# Designing a minibinder for a DUF3833 family protein

The target is a DUF3833 family protein from Polymorphobacter sp.

Target sequence: MRTNWGFMAALLLSGCVTPMALDGFDHAGLVLRPEQFFAGKTHGWGVLQTRGGRPSRQFEVSGEGETDAQGRFHLRQTVRWNDGSRTAREWVMTREGASGYRATLTDAKGPVTAAVRGNVFHLRYRLADPAVVMEQYLYLQADGVTVLNTGTVTAMGVPVAHLSERIVRIVPAQP

Starting binder: DDEEEYISALRKAFGLPEGAPKEEVEKKFEELLKKKNPNESPEQIKFLIEIAASLGMFLKTEKFVKFVRQLVQ

In silico complex, binder last:
């Protein structure tokens, strides 16, 4: 009885997402395009964990994205850390073919690998020499307005930090 | 223990005396990173220091010293 009721409740909750799942069984109906998701205002909340067992650093990201006259997507981000400090960075991205993007990032050392596969946007770039590399996977959620972002920093091939962030599209309040 | 080994490795990487205080060693690391990365934010510099500290838990001292030297050069 208890197990049966638990399964029924879980199935009903999962069924609330079924319309998206029906359209997305082959993943063809759920596609993450950074120039679409990040257009306008977005906001993210995240944690960065390094080795040593310490509590993670917490951060928020305010994003403002727009496409310029040449079709290049610009995403300006302001990162606010839990100590009140702020950093700024800018992505510039242009779609190249079905899955690829030509991309730059202010704090990357050299080229950025950027590609979309279904609901996943994959990024890889160097943060510092020698061989300090960030690799991120961004997952568009079924609601179409939430992205979950995971990242791993490696140094000399050793995983040394992990990033988790929830990003949402922001609808501006009307005056 | 682990912290003292880390600081000792930084002393070696930077050519500092074995008795150099922890605070002086940490300040030197920050200064060297700022010199190499004059336009980087303080948060990025702090992040690189944290990355180095994490890596030091996994590398043998000599490999770690090489990494730190390359990071600041």

All structures and effects on binding here are a model's predictions, presumably reasonable guesses, and none is measured.

## Q to F at position 44, F to Y at 58

In the binder's third helix, Q44 grazes target D107 and L127, while F58 packs against R51 and V158. What do these aromatic replacements do?

Result: Predicted binding is stronger, and this mutant becomes the running best. F44 brushes L127 and Y58 rests on R51. Phenylalanine may suit the neighboring leucine, but such light contacts explain little.

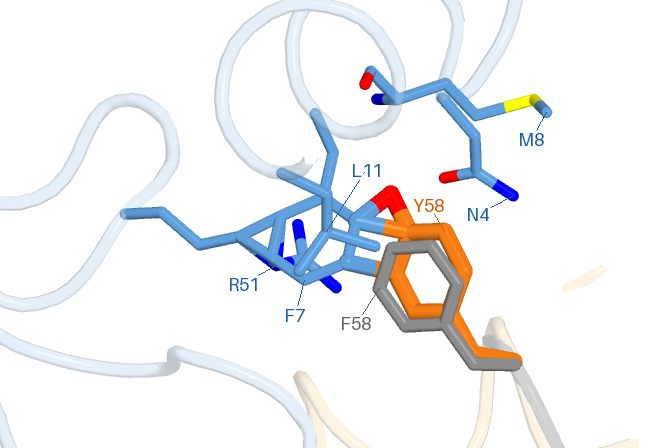
F to Y at position 58 near target R51, with the old side chain gray, the new one orange and target residues blue. Throughout, dashed lines are the polar contacts of just the one model drawn; the description keeps to bonds found in a majority of the models.

## S to K at position 41, E to L at 43, M to I at 57

Binder loop residue S41 skims target W81, S85 and T87, and M57 skims R51. E43 forms a salt bridge with target R57 and lies against W81 and D83. Is its charge needed?

Result: The mutant scores far below the running best, with no reliable pose. Leucine cannot hydrogen-bond to target R57 or D83, one possible cause.

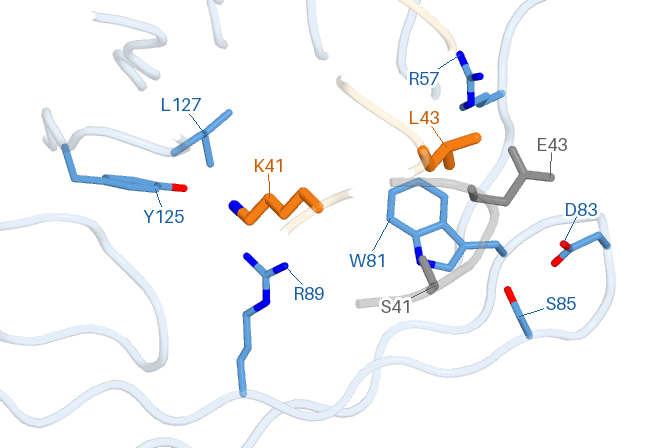
E to L at position 43 and S to K at 41, overlaid on the earlier pose near target R57, W81 and D83.

## E to Y at position 40, P to D at 42, I to V at 51

The binder's loop places E40 near the like-charged target D107. In the third helix, P42 grazes target S85 and I51 meets V160. How does the mutant compare?

Result: It scores above the running best, and all three replacements carry forward. Y40 brushes target K109, L127 and A128, D42 has no lasting contact, and V51 keeps V160. Relief of charge repulsion may contribute.

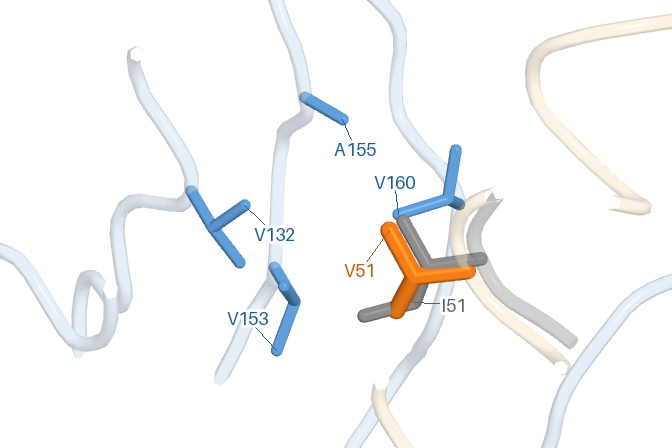
I to V at position 51, with target V132, V153, A155 and V160.

## K to E at position 46, V to Y at 51, Y to F at 58

Binder K46 pairs with target D83, V51 touches V160, and Y58 touches V158. What follows from reversing a charge and enlarging the valine?

Result: A predicted loss. E46 pairs with target R57, Y51 reaches T50, V153, V160 and A161, and F58 meets R51 and V158. Binder F47 leaves V153 and A161, suggesting that the tyrosine crowds it out.

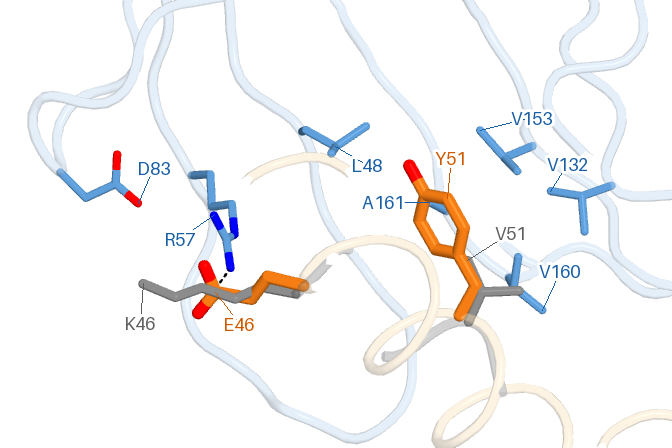
V to Y at position 51 and K to E at 46, with target R57, D83, V153 and A161.

## E to W at position 50, L to Y at 55, F to R at 67

Binder E50 touches target T50 and pairs with R57, while L55 contacts A155 and V158. From the fourth helix, F67 covers target P130, V132, A155 and M156. Do larger side chains suit these sites?

Result: The model finds binding far less likely and settles on no dependable pose. Losing a salt bridge and bringing charge to a nonpolar patch could both hurt.

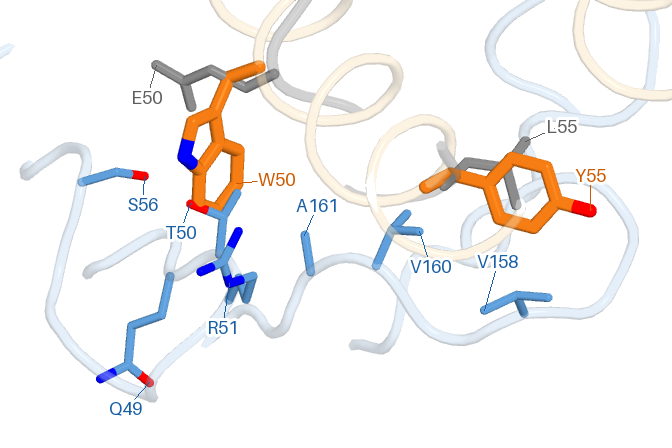
L to Y at position 55 and E to W at 50, overlaid on the earlier pose near target T50 and V158.

## F to A at position 47, E to A at 50, L to E at 55

Binder F47 sits on target L48, V153 and A161, E50 pairs with R57, and L55 meets A155 and V158. What happens with two alanines and an acid?

Result: Predicted binding is much weaker, and the binder docks differently. A47 only skims target T50, R51 and V160, A50 has no stable partner, and E55 meets M156. The original pose probably depends on the lost packing and charge pairing.

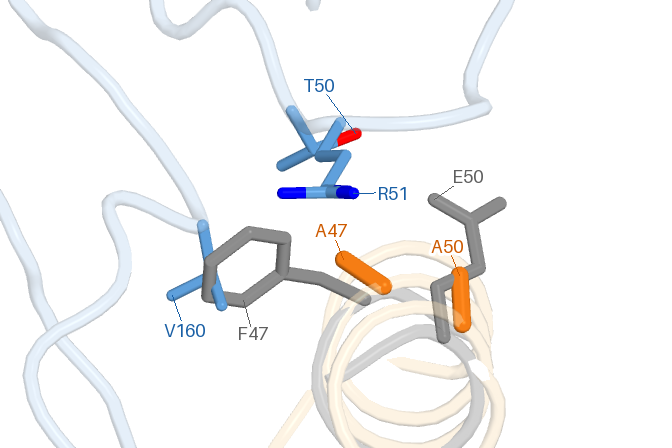
F to A at position 47 and E to A at 50, with the old binder overlaid on the new pose near target T50, R51 and V160.

## F to S at position 47, L to F at 55, F to M at 67

Binder F47, L55 and F67 cover a nonpolar surface including target L48, V153, A155 and M156. Can the aromatic bulk be redistributed?

Result: A large predicted loss, with no trustworthy pose. Serine leaves little to pack with, and a ring at 55 may fit poorly, though their effects cannot be separated.

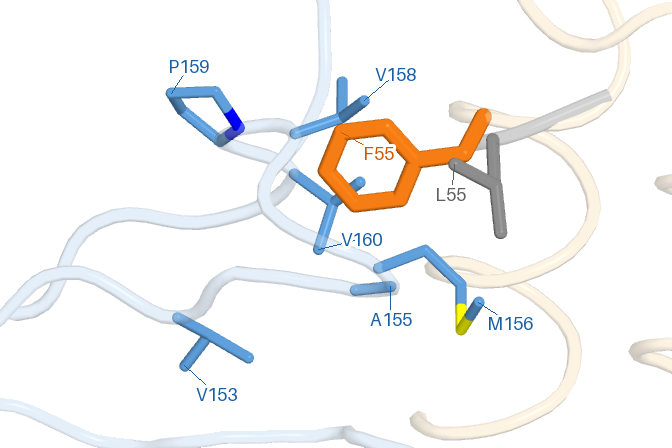
L to F at position 55, overlaid on the earlier pose near target A155, M156 and V158.

## K to H at position 36, F to W at 44, F to T at 47

K36, in the binder's second helix, grazes target D129. F44 rests on target L127, and F47 on L48, V153 and A161. Where does this combination rank?

Result: It scores far below the running best. H36 has no steady partner, W44 keeps target L127, and T47 hydrogen-bonds to R57. That bond seems a poor exchange for the ring's nonpolar packing.

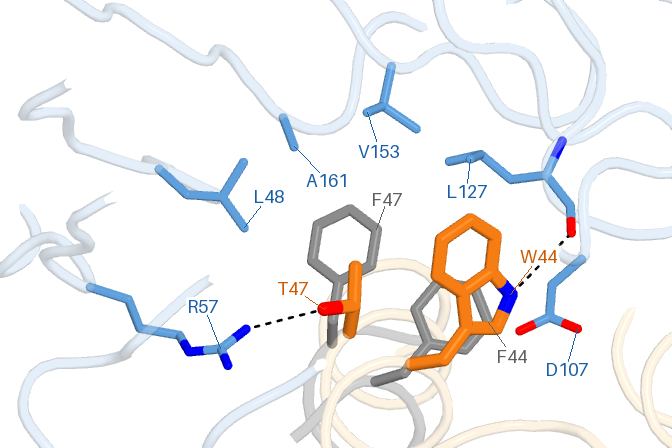
F to T at position 47 and F to W at 44, with target L48, R57, L127 and V153.

## Y to F at position 40, E to L at 50

Binder Y40 brushes target K109, L127 and A128, while E50 meets T50 and R57. What does removing their polar groups do?

Result: The pair is predicted to weaken binding. F40 makes no persistent contact, and L50 packs against target T50 and R54. Leucine cannot form the R57 salt bridge, a plausible cost.

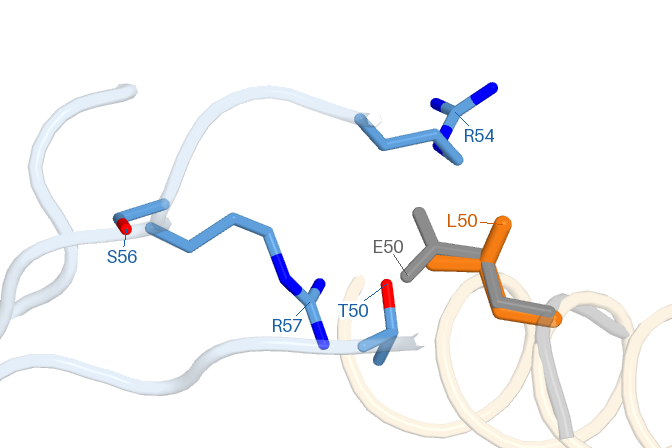
E to L at position 50, with target T50, R54 and R57.

## S to A at position 41, L to F at 55, F to L at 67

Binder S41 skims target T87, while L55 and F67 share A155. Can leucine and phenylalanine trade places?

Result: The mutant is much less likely to bind, by the model. A41 gains target S85 and R86, but F55 meets M156 and V158, and L67 retains only P130 and M156. Neither covers A155, so shape appears to matter alongside hydrophobicity.

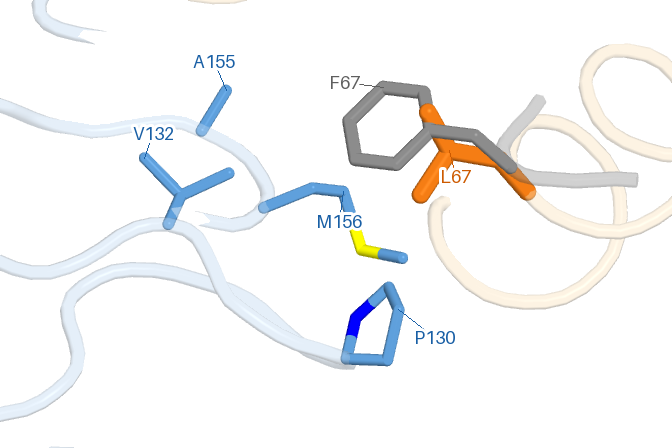
F to L at position 67, with target P130, V132, A155 and M156.

## E to Q at position 43, S to A at 54, M to A at 57

Binder E43 lies on target W81 and pairs with R57, close to the acidic D83. S54 touches target V160, and M57 has no steady partner. What do an amide and two alanines change?

Result: A predicted gain makes this the running best. Q43 keeps target W81 and hydrogen-bonds to both R57 and D83, probably easing repulsion. A54 packs against target R51 and V160, while A57 stays free. Alanine also favors helices, so the credit may be shared.

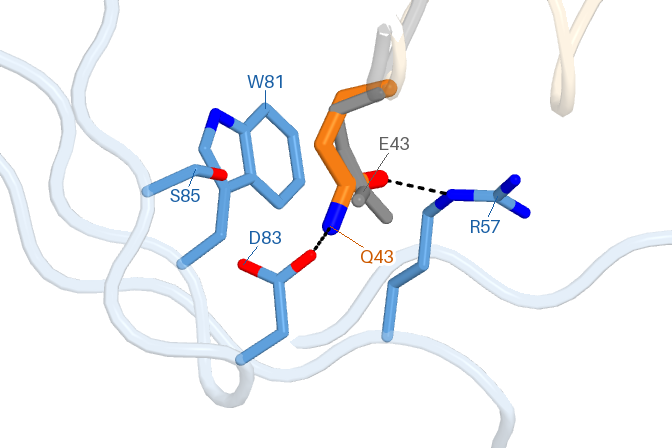
E to Q at position 43, with target R57, W81, D83 and S85.

## L to K at position 55, Y to F at 58, L to I at 71

Binder L55 contacts target A155 and V158, Y58 contacts R51 and V158, and L71 contacts P130. How does this surface respond to a lysine and two conservative replacements?

Result: Predicted binding is far weaker, and the pose is uncertain. Lysine's charge among nonpolar residues is the likeliest cause, since the starting binder docks with F58.

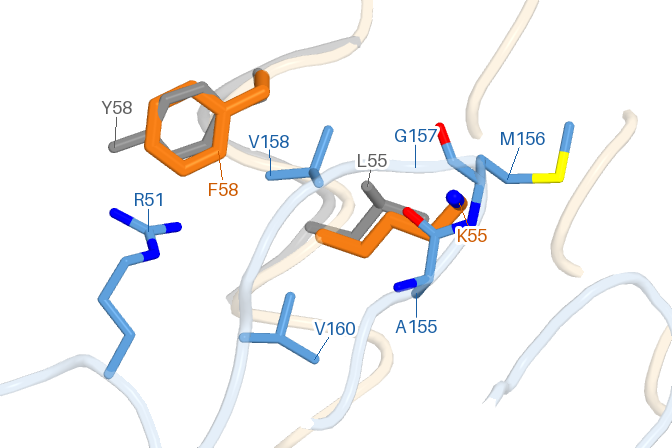
L to K at position 55 and Y to F at 58, overlaid on the earlier pose near target R51, A155 and V158.

## K to E at position 36, Y to H at 40, Q to Y at 70

Binder K36 grazes target D129, Y40 grazes K109, L127 and A128, and Q70 rests on P130. What comes of changing these peripheral positions?

Result: The mutant scores below the running best. E36 skims target K109, H40 meets D107, and Y70 lies against D129 and P130. These contacts offer no clear explanation.

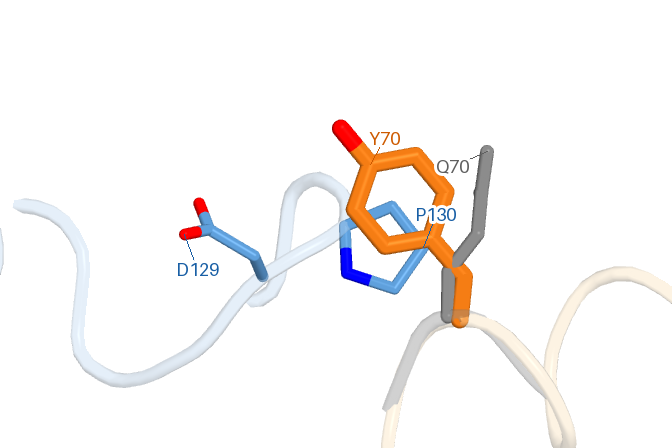
Q to Y at position 70, with target D129 and P130.

## Q to E at position 43, F to E at 44, F to A at 47

Binder Q43 links target R57 and D83, F44 touches L127, and F47 covers L48, R57, V153 and A161. Can a more polar helix face serve?

Result: Binding is less likely, by the model, and the pose shifts. E43 pairs with target R57 but sits by the like-charged D83, E44 hydrogen-bonds to W81 and T87, and A47 keeps only R57. The new polar contacts may partly offset the lost packing.

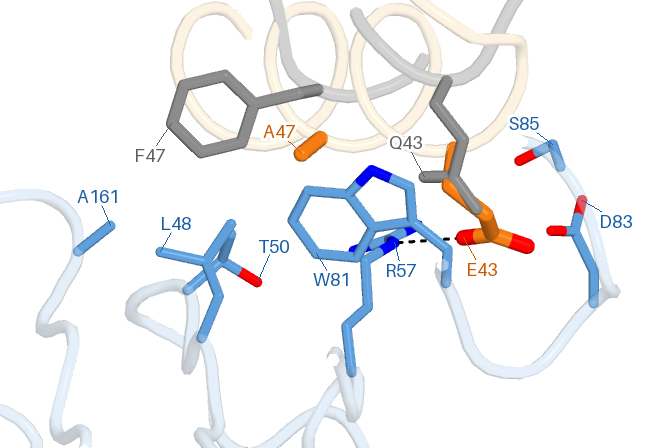
Q to E at position 43 and F to A at 47, with target L48, R57, W81 and D83.

## Y to H at position 40, F to L at 47, F to N at 67

Binder Y40 lightly touches target K109, L127 and A128. F47 occupies the patch around target L48, and F67 the one around P130. Are smaller side chains enough?

Result: A large predicted loss leaves no convincing pose. Removing both phenylalanine rings probably strips away too much nonpolar contact.

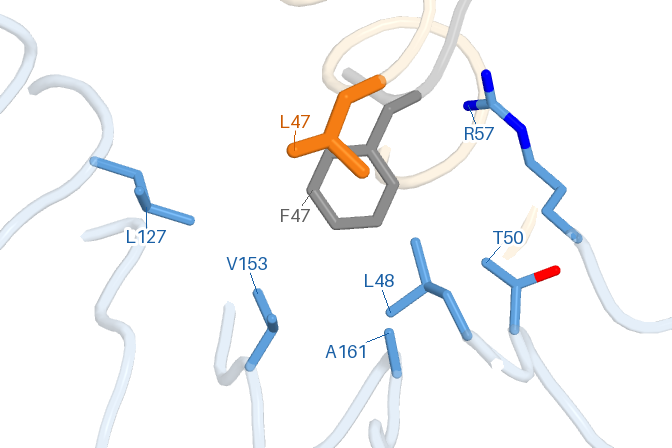
F to L at position 47, with target L48, V153 and A161.

## F to A at position 47, A to F at 54, Y to N at 58

Binder F47 covers target L48, R57, V153 and A161. A54 and Y58 both meet target R51, along with V160 and V158 respectively. Can a ring at 54 stand in for those on either side?

Result: This mutant scores far below the running best. A47 just brushes target R57, N58 has no lasting contact, and F54 keeps alanine's partners. The new ring apparently fills neither vacancy.

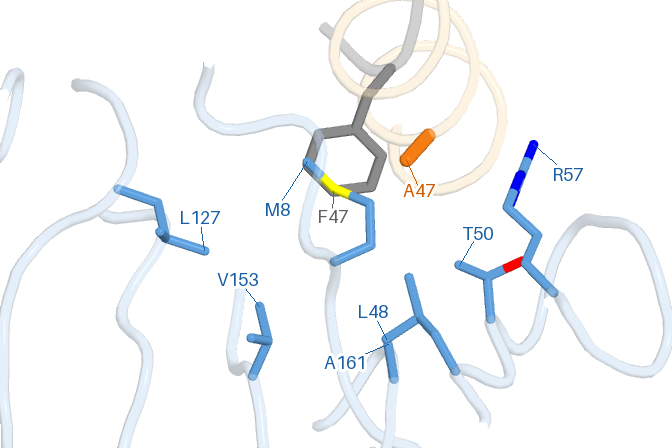
F to A at position 47, with target L48, R57, V153 and A161.

## Q to D at position 43, L to Y at 55, L to V at 71

Binder Q43 hydrogen-bonds to target R57 and D83, L55 meets A155 and V158, and L71 meets P130. What happens when their lengths change?

Result: The replacements are predicted to weaken binding greatly. D43 keeps target W81 but loses the hydrogen bonds and likely repels D83. Y55 adds target M156, V71 only skims D129 and P130, and binder F67 loses V132, perhaps through crowding.

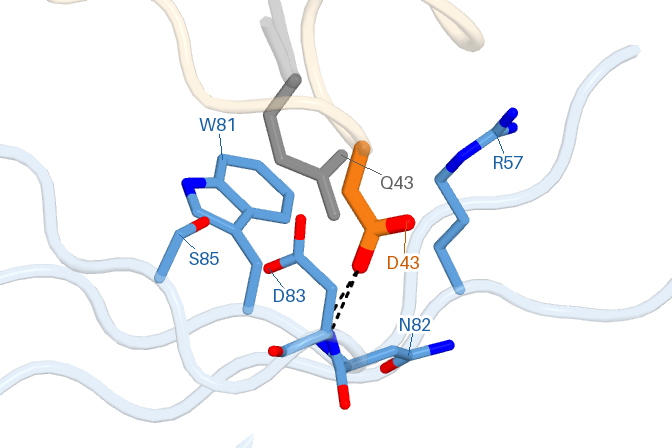
Q to D at position 43, with target R57, W81 and D83.

## E to F at position 50, A to G at 54, Q to L at 70

Binder E50 hydrogen-bonds to target T50 and pairs with R57. A54 touches target R51 and V160, and Q70 touches P130. Can packing substitute for polar bonds?

Result: Predicted binding is much weaker. F50 lies against target T50 and R57 without those bonds, G54 only grazes V160, and L70 keeps P130. The missing salt bridge and glycine's tendency to loosen helices may both contribute.

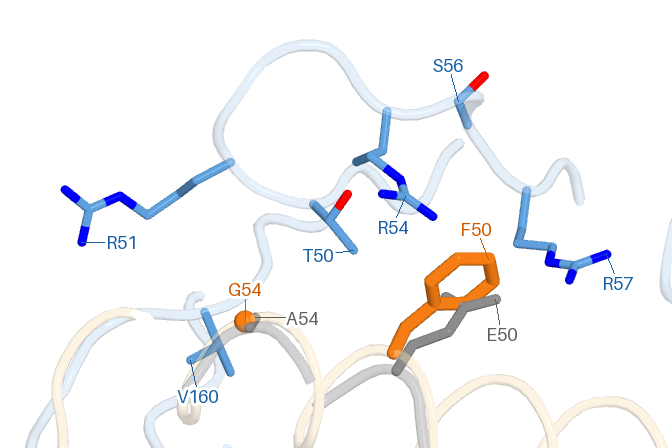
E to F at position 50 and A to G at 54, with target T50, R57 and V160.

## What this target asks of a binder

The overall best is the mutant that introduces Q43, A54 and A57, carrying forward Y40, D42, F44, V51 and Y58. It scores far above the start, with a confidently modelled interface.

Final binder: DDEEEYISALRKAFGLPEGAPKEEVEKKFEELLKKKNPNYSDQFIKFLIEVAAALGAYLKTEKFVKFVRQLVQ

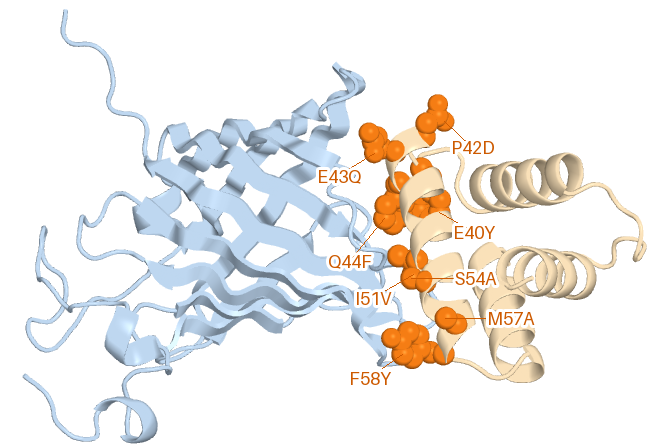
The final complex, with the target pale blue, the binder pale orange and side chains that differ from the start as orange spheres.

Because replacements come in groups, each position's role is inferred. The predictions favor nonpolar packing from the binder's third and fourth helices: phenylalanine at 47 over target L48, V153 and A161, leucine at 55 on A155 and V158, and phenylalanine at 67 across P130, V132, A155 and M156. Around these, they favor compact V51 and A54 against target V160, F44 on L127, Y58 on R51, and L71 on P130.

Beside target R57, they favor polar partners: glutamate at 50 for the salt bridge, and neutral glutamine at 43, which also hydrogen-bonds to target D83. The choices to avoid, by the model, are smaller residues at 47 or 67, rings or charges at 55, tyrosine at 51, a nonpolar residue at 50, and an acid at 43.